Engineer: The target is a Microlunatus protein annotated as polyketide cyclase / dehydrase and lipid transport, possibly just one domain of it.

Target sequence: MLLVTASVRADATAAAAWRAVIDWPGQARWIPLTMVRVRTGHATGLGVRVEAFSGLRVGPLRFGLLDRFVVAGWREPDADGGPGEVEVLHLGPGFTGVGTIQVLSVPGGSIIAVTESFLPPGGAVVAPLVRPLLPLLRAGLSFSLRRLARLLSRELA

Starting minibinder: DSRGILKLRSEGREVEIPFSDLLKVAGVNDDENADEVEILAAMLFPKFAVVVYRYRGVIYGAKYFDDGSVESYRSKSN

Analyst: Every structure and binding outcome here is a computational prediction, with nothing measured.

Engineer: The first trial changes the binder with P46A and Y60A. P46, in a loop, rests against target M1, while Y60 grazes target L46. Is binding predicted to be better?

Analyst: No, worse, so the starting design remains the parent. A46 has no stable contact, and A60 still grazes target L46. Losing proline's contact and stiffness could matter, but so could removing a large aromatic from a strand.

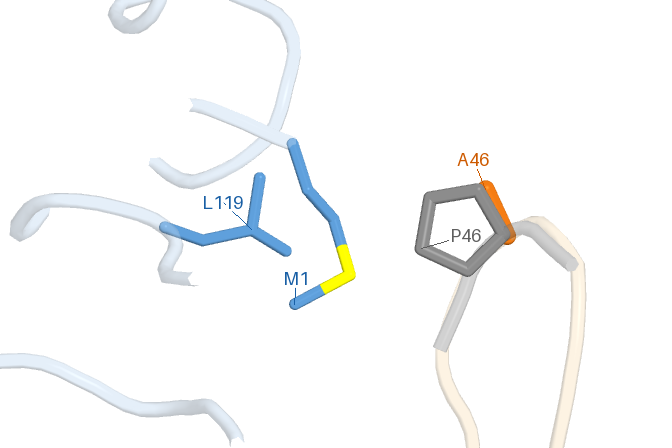
P46A beside target M1 and L119, with the old side chain gray, the new one orange and target residues blue. In every panel, a dashed line is a polar contact in that particular model; some don't hold up in repeat predictions, and the text doesn't count them.

Engineer: Next, V50T and S75Y. Binder V50 packs against target L89, and S75 only brushes target L46. Briefly, the predicted effect on binding?

Analyst: They impair it severely, leaving no reliable pose, and are dropped. Threonine may put a hydroxyl where a nonpolar surface is needed, or tyrosine may be too bulky for its loop.

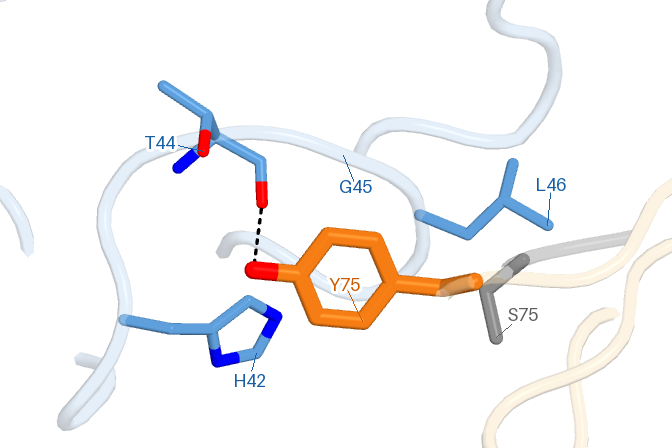
S75Y near target H42, T44, G45 and L46.

Engineer: Binder A41 lightly touches target R49, V70, L89 and L91, and P46 meets target M1. Tell me what A41W with P46V does to predicted affinity.

Analyst: It lowers it sharply, and the parent stays. The binder cannot be placed with confidence. An alanine already close to the target probably leaves little room for tryptophan, though the proline is lost too.

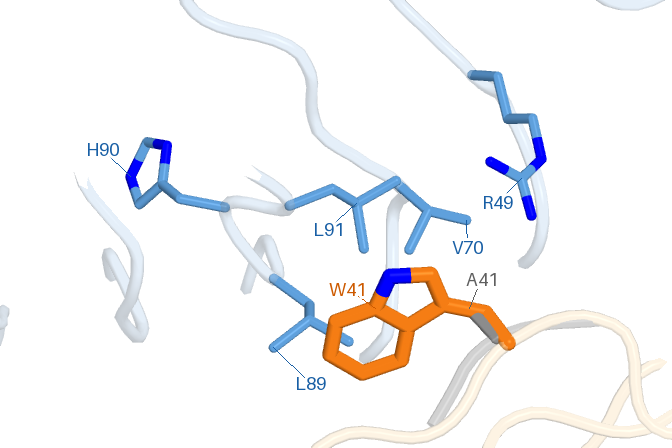
A41W laid onto the parent's pose, by target R49, V70, L89, H90 and L91.

Engineer: Binder F45 lies against target M1, L89, T96 and G97, while R74 skims target L46. Does the F45T, R74V variant gain or lose predicted affinity?

Analyst: It loses a great deal and is discarded. T45 retains only target M1, and V74 still skims target L46. Binder E11 also loses its hydrogen bond to the target's A124 backbone. Threonine is probably too small to cover the patch the ring spans.

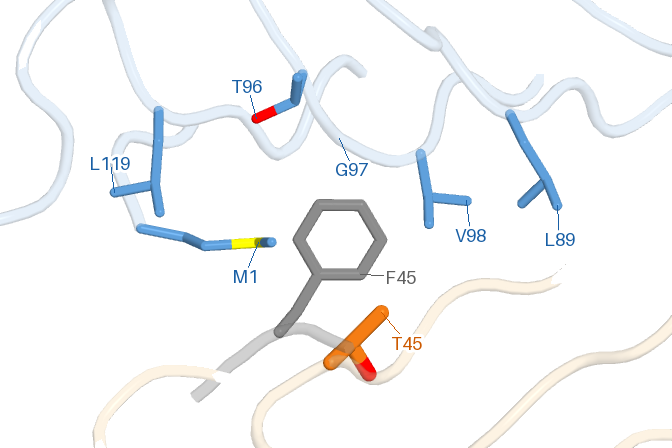
F45T with target M1, L89, T96, G97 and V98.

Engineer: Now F19Y and E71K. Binder F19, in the helix, has no stable target contact, and E71 sits near the like charge of target E87. Does the modelled binder bind better?

Analyst: Yes, better, and both changes enter the parent. Y19 stays off the interface, while K71 forms salt bridges with target E85 and E87. Turning repulsion into attraction is the likely reason, though the changes are not separated.

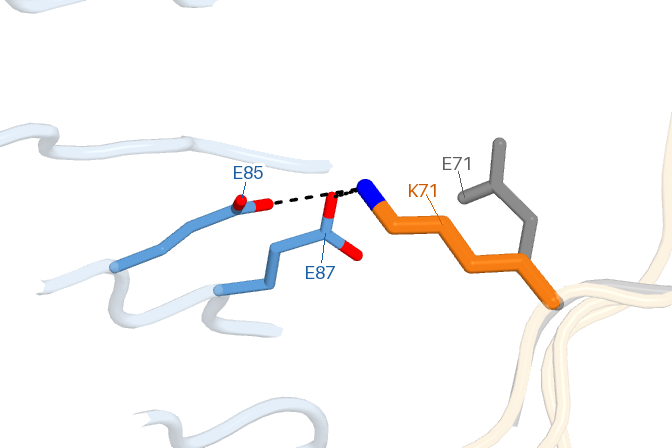
E71K beside target E85 and E87.

Engineer: Binder E11 touches target A124 and hydrogen-bonds to its backbone, and F45 covers the patch around target L89. What do E11Q and F45N mean for predicted binding?

Analyst: They impair it greatly, so neither is kept. Q11 shifts to target L119, and N45 hardly reaches target M1 and V98. Binder M43 loses target L91 and T96 as well. A small polar amide seems a poor substitute for a ring on this largely nonpolar surface.

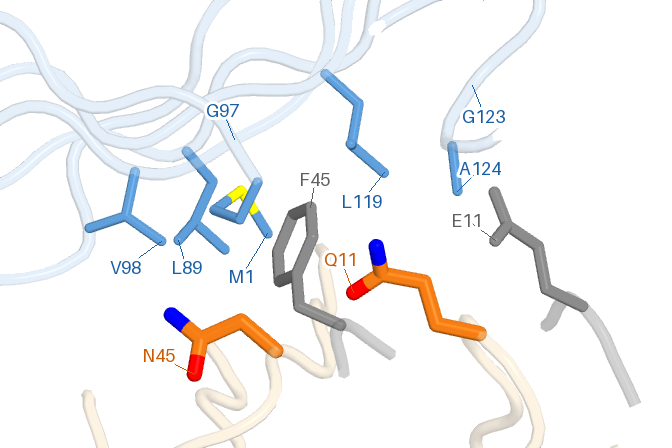
F45N and E11Q with target M1, L89, V98, L119 and A124.

Engineer: Binder L40 makes a backbone hydrogen bond to target R49, and R74 grazes target L46. What do L40F and R74L do to computed affinity?

Analyst: They lower it sharply, and the parent stands. F40 rests on target G47 without that hydrogen bond, while L74 still grazes target L46. Phenylalanine has the same backbone groups as leucine, so the loss suggests a shifted strand, which either change might cause.

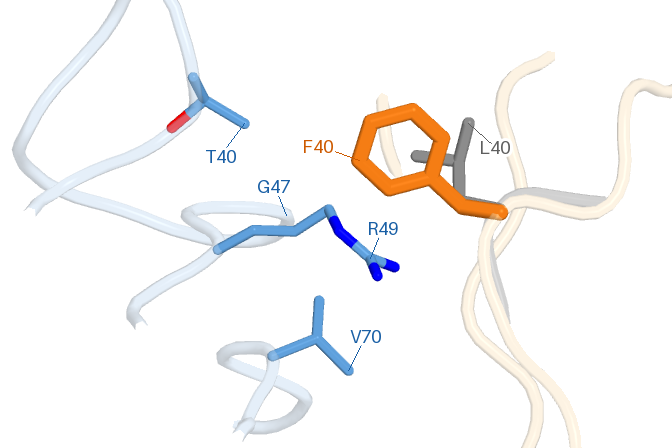
L40F near target T40, G47, R49 and V70.

Engineer: Take F45N with F48W. Binder F45 spans target M1, L89, T96 and G97, and F48 touches target M1 and V98. Is affinity predicted to be gained or lost?

Analyst: Lost, by a wide margin, so both are dropped. N45 holds only target M1, and W48 moves onto target G97 and V98. The binder's E11 hydrogen bond and its K71 bridge to target E87 disappear. A larger neighboring ring apparently cannot make up for F45.

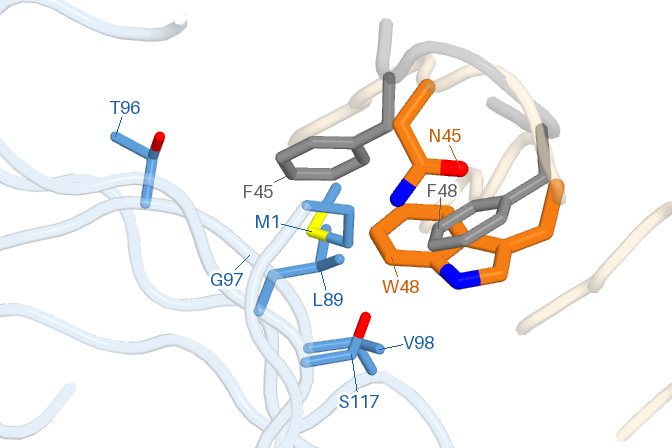
F45N and F48W with target M1, L89, T96, G97 and V98.

Engineer: Binder E11 bonds to the target's A124 backbone, and K71 pairs with target E85 and E87. Is binding expected to be better with E11Q and K71E?

Analyst: No, worse, and the parent is unchanged. Q11 merely brushes target G122, G123 and A124, and E71 again faces the negative charge of target E87. That fits a preference for positive charge at binder position 71, although the missing hydrogen bond may contribute.

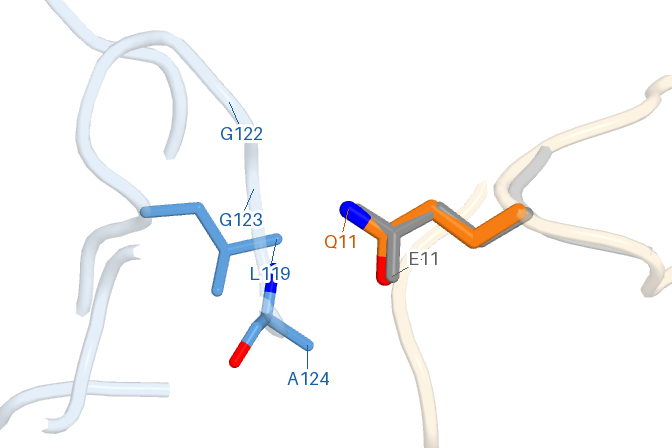
E11Q near target L119, G122, G123 and A124.

Engineer: Binder V50 sits on target L89, and R74 skims target L46. Briefly, V50A with R74V and predicted binding?

Analyst: They impair it and are set aside. Both positions keep their contacts, but binder M43 loses target L91 and T96, and the E11 hydrogen bond goes. Alanine may underfill the space, letting neighbors shift. The drop is milder than when R74V accompanied F45T, which points toward F45T in that trial, although the parent differed.

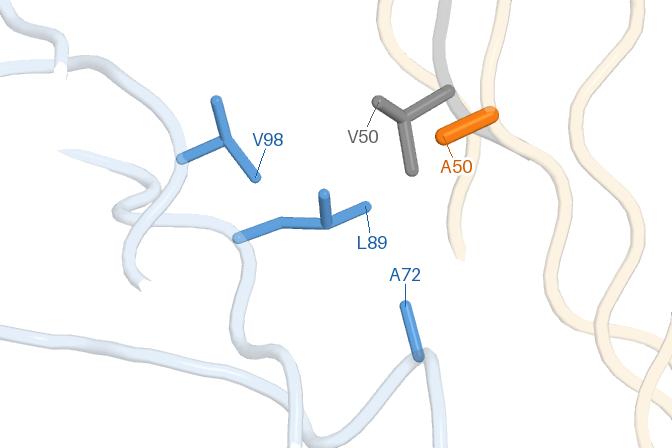
V50A with target A72, L89 and V98.

Engineer: In the parent, binder Y73 packs against target L46, G73, W74 and R75 and hydrogen-bonds to target E85. Binder R74 brushes target L46. Tell me what Y73F and R74K do to modelled affinity.

Analyst: They leave it about unchanged, and the parent stays. F73 keeps the packing and also touches target E87, while K74 behaves like the arginine. The hydrogen bond is gone, so the ring seems to matter more than its hydroxyl.

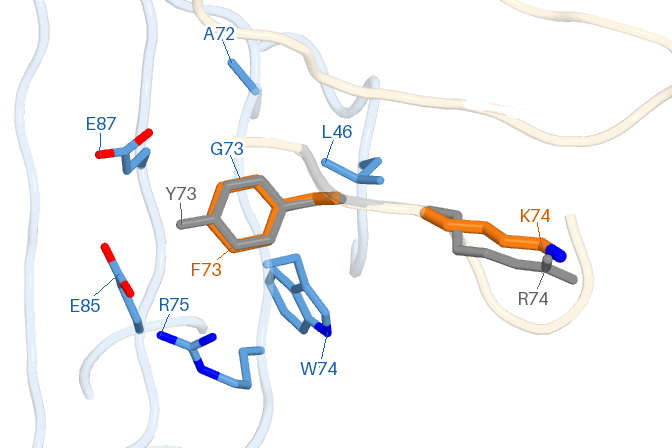
Y73F and R74K with target L46, G73, W74, R75, E85 and E87.

Engineer: Binder L40 bonds through its backbone to target R49, and V52 touches target A72. Does the L40Y, V52L variant gain or lose predicted affinity?

Analyst: Neither; it is about the same and is not adopted. Y40 preserves the hydrogen bond, so an aromatic can fit here. L52 additionally reaches target L46 and V70, but binder M43, F45 and F48 each lose a contact, perhaps cancelling the gains.

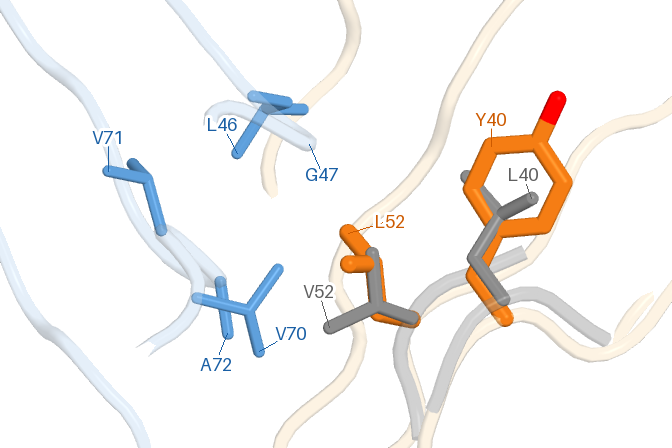
V52L and L40Y with target L46, G47, V70, V71 and A72.

Engineer: Now P46M and Y73P. Binder P46 meets target M1, and Y73 lies against target L46 and G73 through R75. Is binding predicted to be better?

Analyst: No, far worse, with no trustworthy pose, so both are discarded. Proline at binder position 73 removes the ring and a backbone hydrogen-bond donor, probably disturbing its strand. Methionine may also loosen the loop.

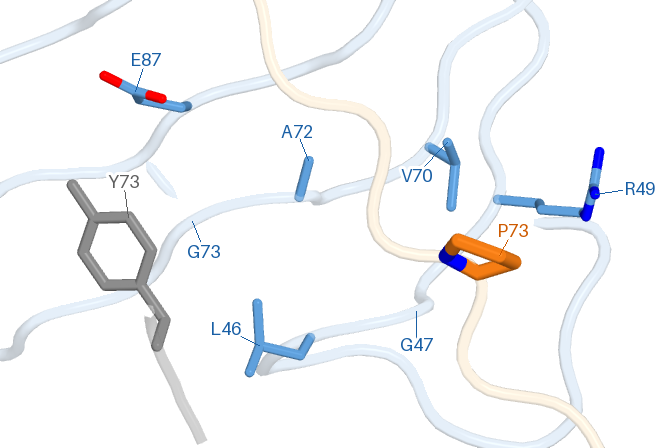
Y73P laid onto the parent's pose, near target L46, A72, G73 and E87.

Engineer: Binder M43 packs against target L89, L91 and T96, and Y73 has its ring contacts and the bond to target E85. How do M43W and Y73D affect computed binding?

Analyst: They impair it badly, and neither is kept. No dependable pose emerges. Aspartate would bring negative charge near target E85 and E87, and rigid tryptophan may not fit where flexible methionine does.

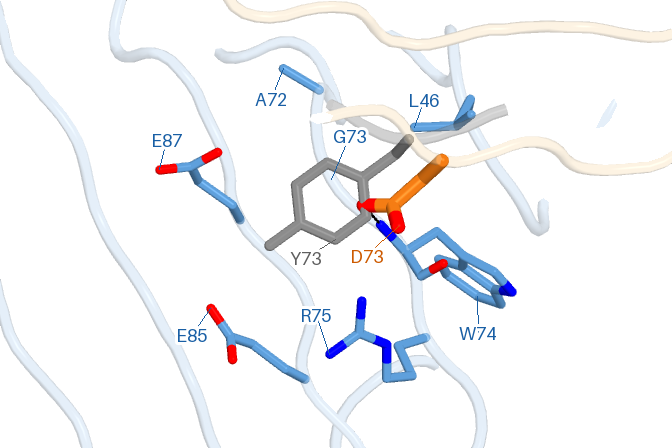
Y73D with target L46, G73, W74, E85 and E87.

Engineer: Binder Y73 covers target L46 and G73 through R75, while binder S75 just reaches target L46. What do Y73A and S75K do to predicted affinity?

Analyst: They lower it, and the parent remains. A73 touches only target G73. K75 now packs against target L46, but binder K71 loses both salt bridges. The ring may provide packing and also help hold that lysine near the target's glutamates.

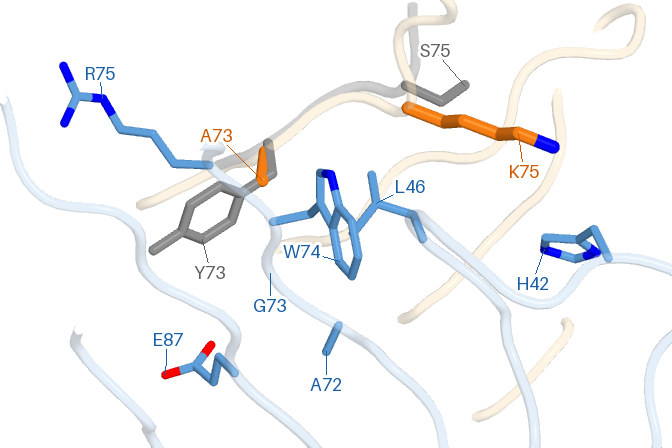
Y73A and S75K with target H42, L46, G73, W74 and E87.

Engineer: Next, R3P and Y73W. Binder R3 has no stable target contact, and Y73 has the same packing and bond to target E85. Is affinity expected to be gained or lost?

Analyst: Gained, and both changes join the parent. P3 stays off the interface, while W73 packs against target L46, A72, G73 and W74. The hydrogen bond goes, as does binder K71's bridge to target E87. The broader ring plausibly covers this surface better, but the proline could contribute.

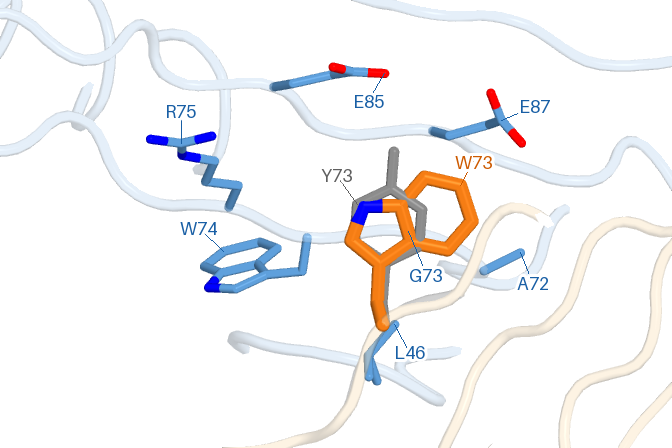
Y73W with target L46, A72, G73, W74 and E85.

Engineer: Binder F45 rests on target M1, L89, T96 and G97, and K63 forms a salt bridge with target E87. Is modelled binding better with F45L and K63E?

Analyst: No, far worse, and both are dropped. There is no credible pose. E63 would probably repel target E87, and leucine lacks the ring's flat face. With the charge reversed alongside it, leucine cannot be judged alone.

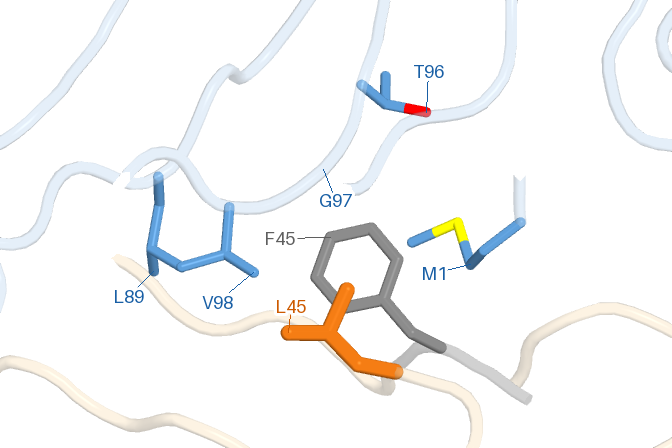
F45L with target M1, L89, T96, G97 and V98.

Engineer: Binder F48 contacts target M1 and V98, and K71 pairs with target E85. Briefly, F48S with K71N and predicted binding?

Analyst: They impair it greatly, so the parent stays. Neither new residue holds a stable contact, and binder W73 loses target A72. Giving up nonpolar packing and a charge pair together is the likely cause.

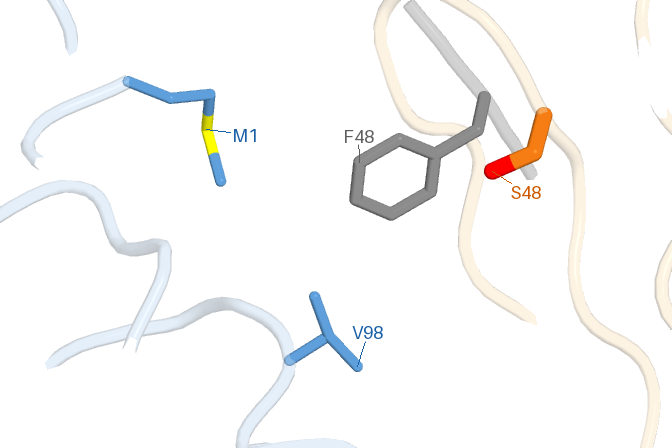
F48S near target M1 and V98.

Engineer: Binder G4, in a loop, and Y53, in a strand, have no lasting contact with the target. Tell me what G4H and Y53F do to predicted affinity.

Analyst: They raise it, and both are carried forward. Neither new residue makes a stable target contact, so the contacts do not explain the gain. An effect on the binder's own fold is possible.

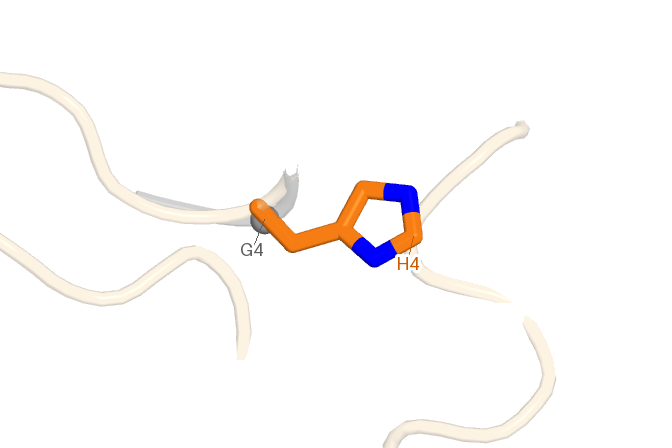
G4H, with no target residue close enough to be drawn.

Engineer: Which design is best overall?

Analyst: The one carrying R3P, G4H, F19Y, Y53F, E71K and Y73W. It is predicted to bind far better than the start, with a confidently modelled interface.

Final sequence: DSPHILKLRSEGREVEIPYSDLLKVAGVNDDENADEVEILAAMLFPKFAVVVFRYRGVIYGAKYFDDGSVKSWRSKSN

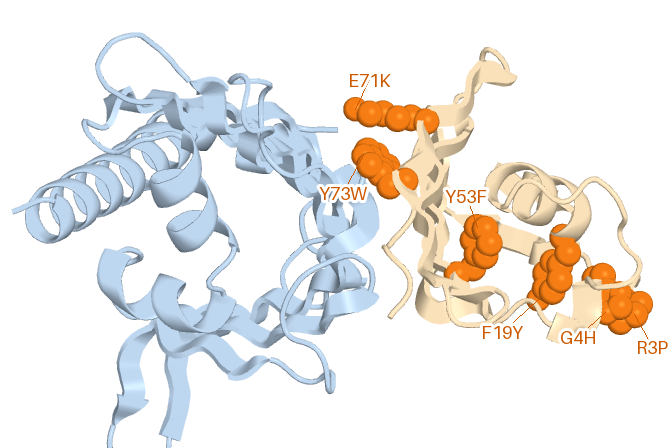
The final complex, with the target pale blue, the binder pale orange and side chains that differ from the start as orange spheres.

Engineer: What does this target want from a binder?

Analyst: The predictions favor nonpolar cover for target M1, L89, L91, T96, G97 and V98, supplied by binder M43, F45, P46, F48 and V50. Phenylalanine at binder position 45 looks especially important. They also favor a large aromatic at binder position 73, with tryptophan in the best design, against target L46, A72, G73 and W74, alongside the nonpolar binder residues V52 and I59.

Lysines at binder positions 63 and 71 suit target E87 and E85. The best design also preserves the hydrogen bonds from binder E11 to the target's A124 backbone and from the binder's L40 backbone to target R49.

The predictions disfavor acids near those target glutamates, small or polar replacements in the nonpolar patch, loss of the ring at binder position 73, and tryptophan at binder positions 41 or 43. Since all changes came in pairs, each of these preferences remains an inference.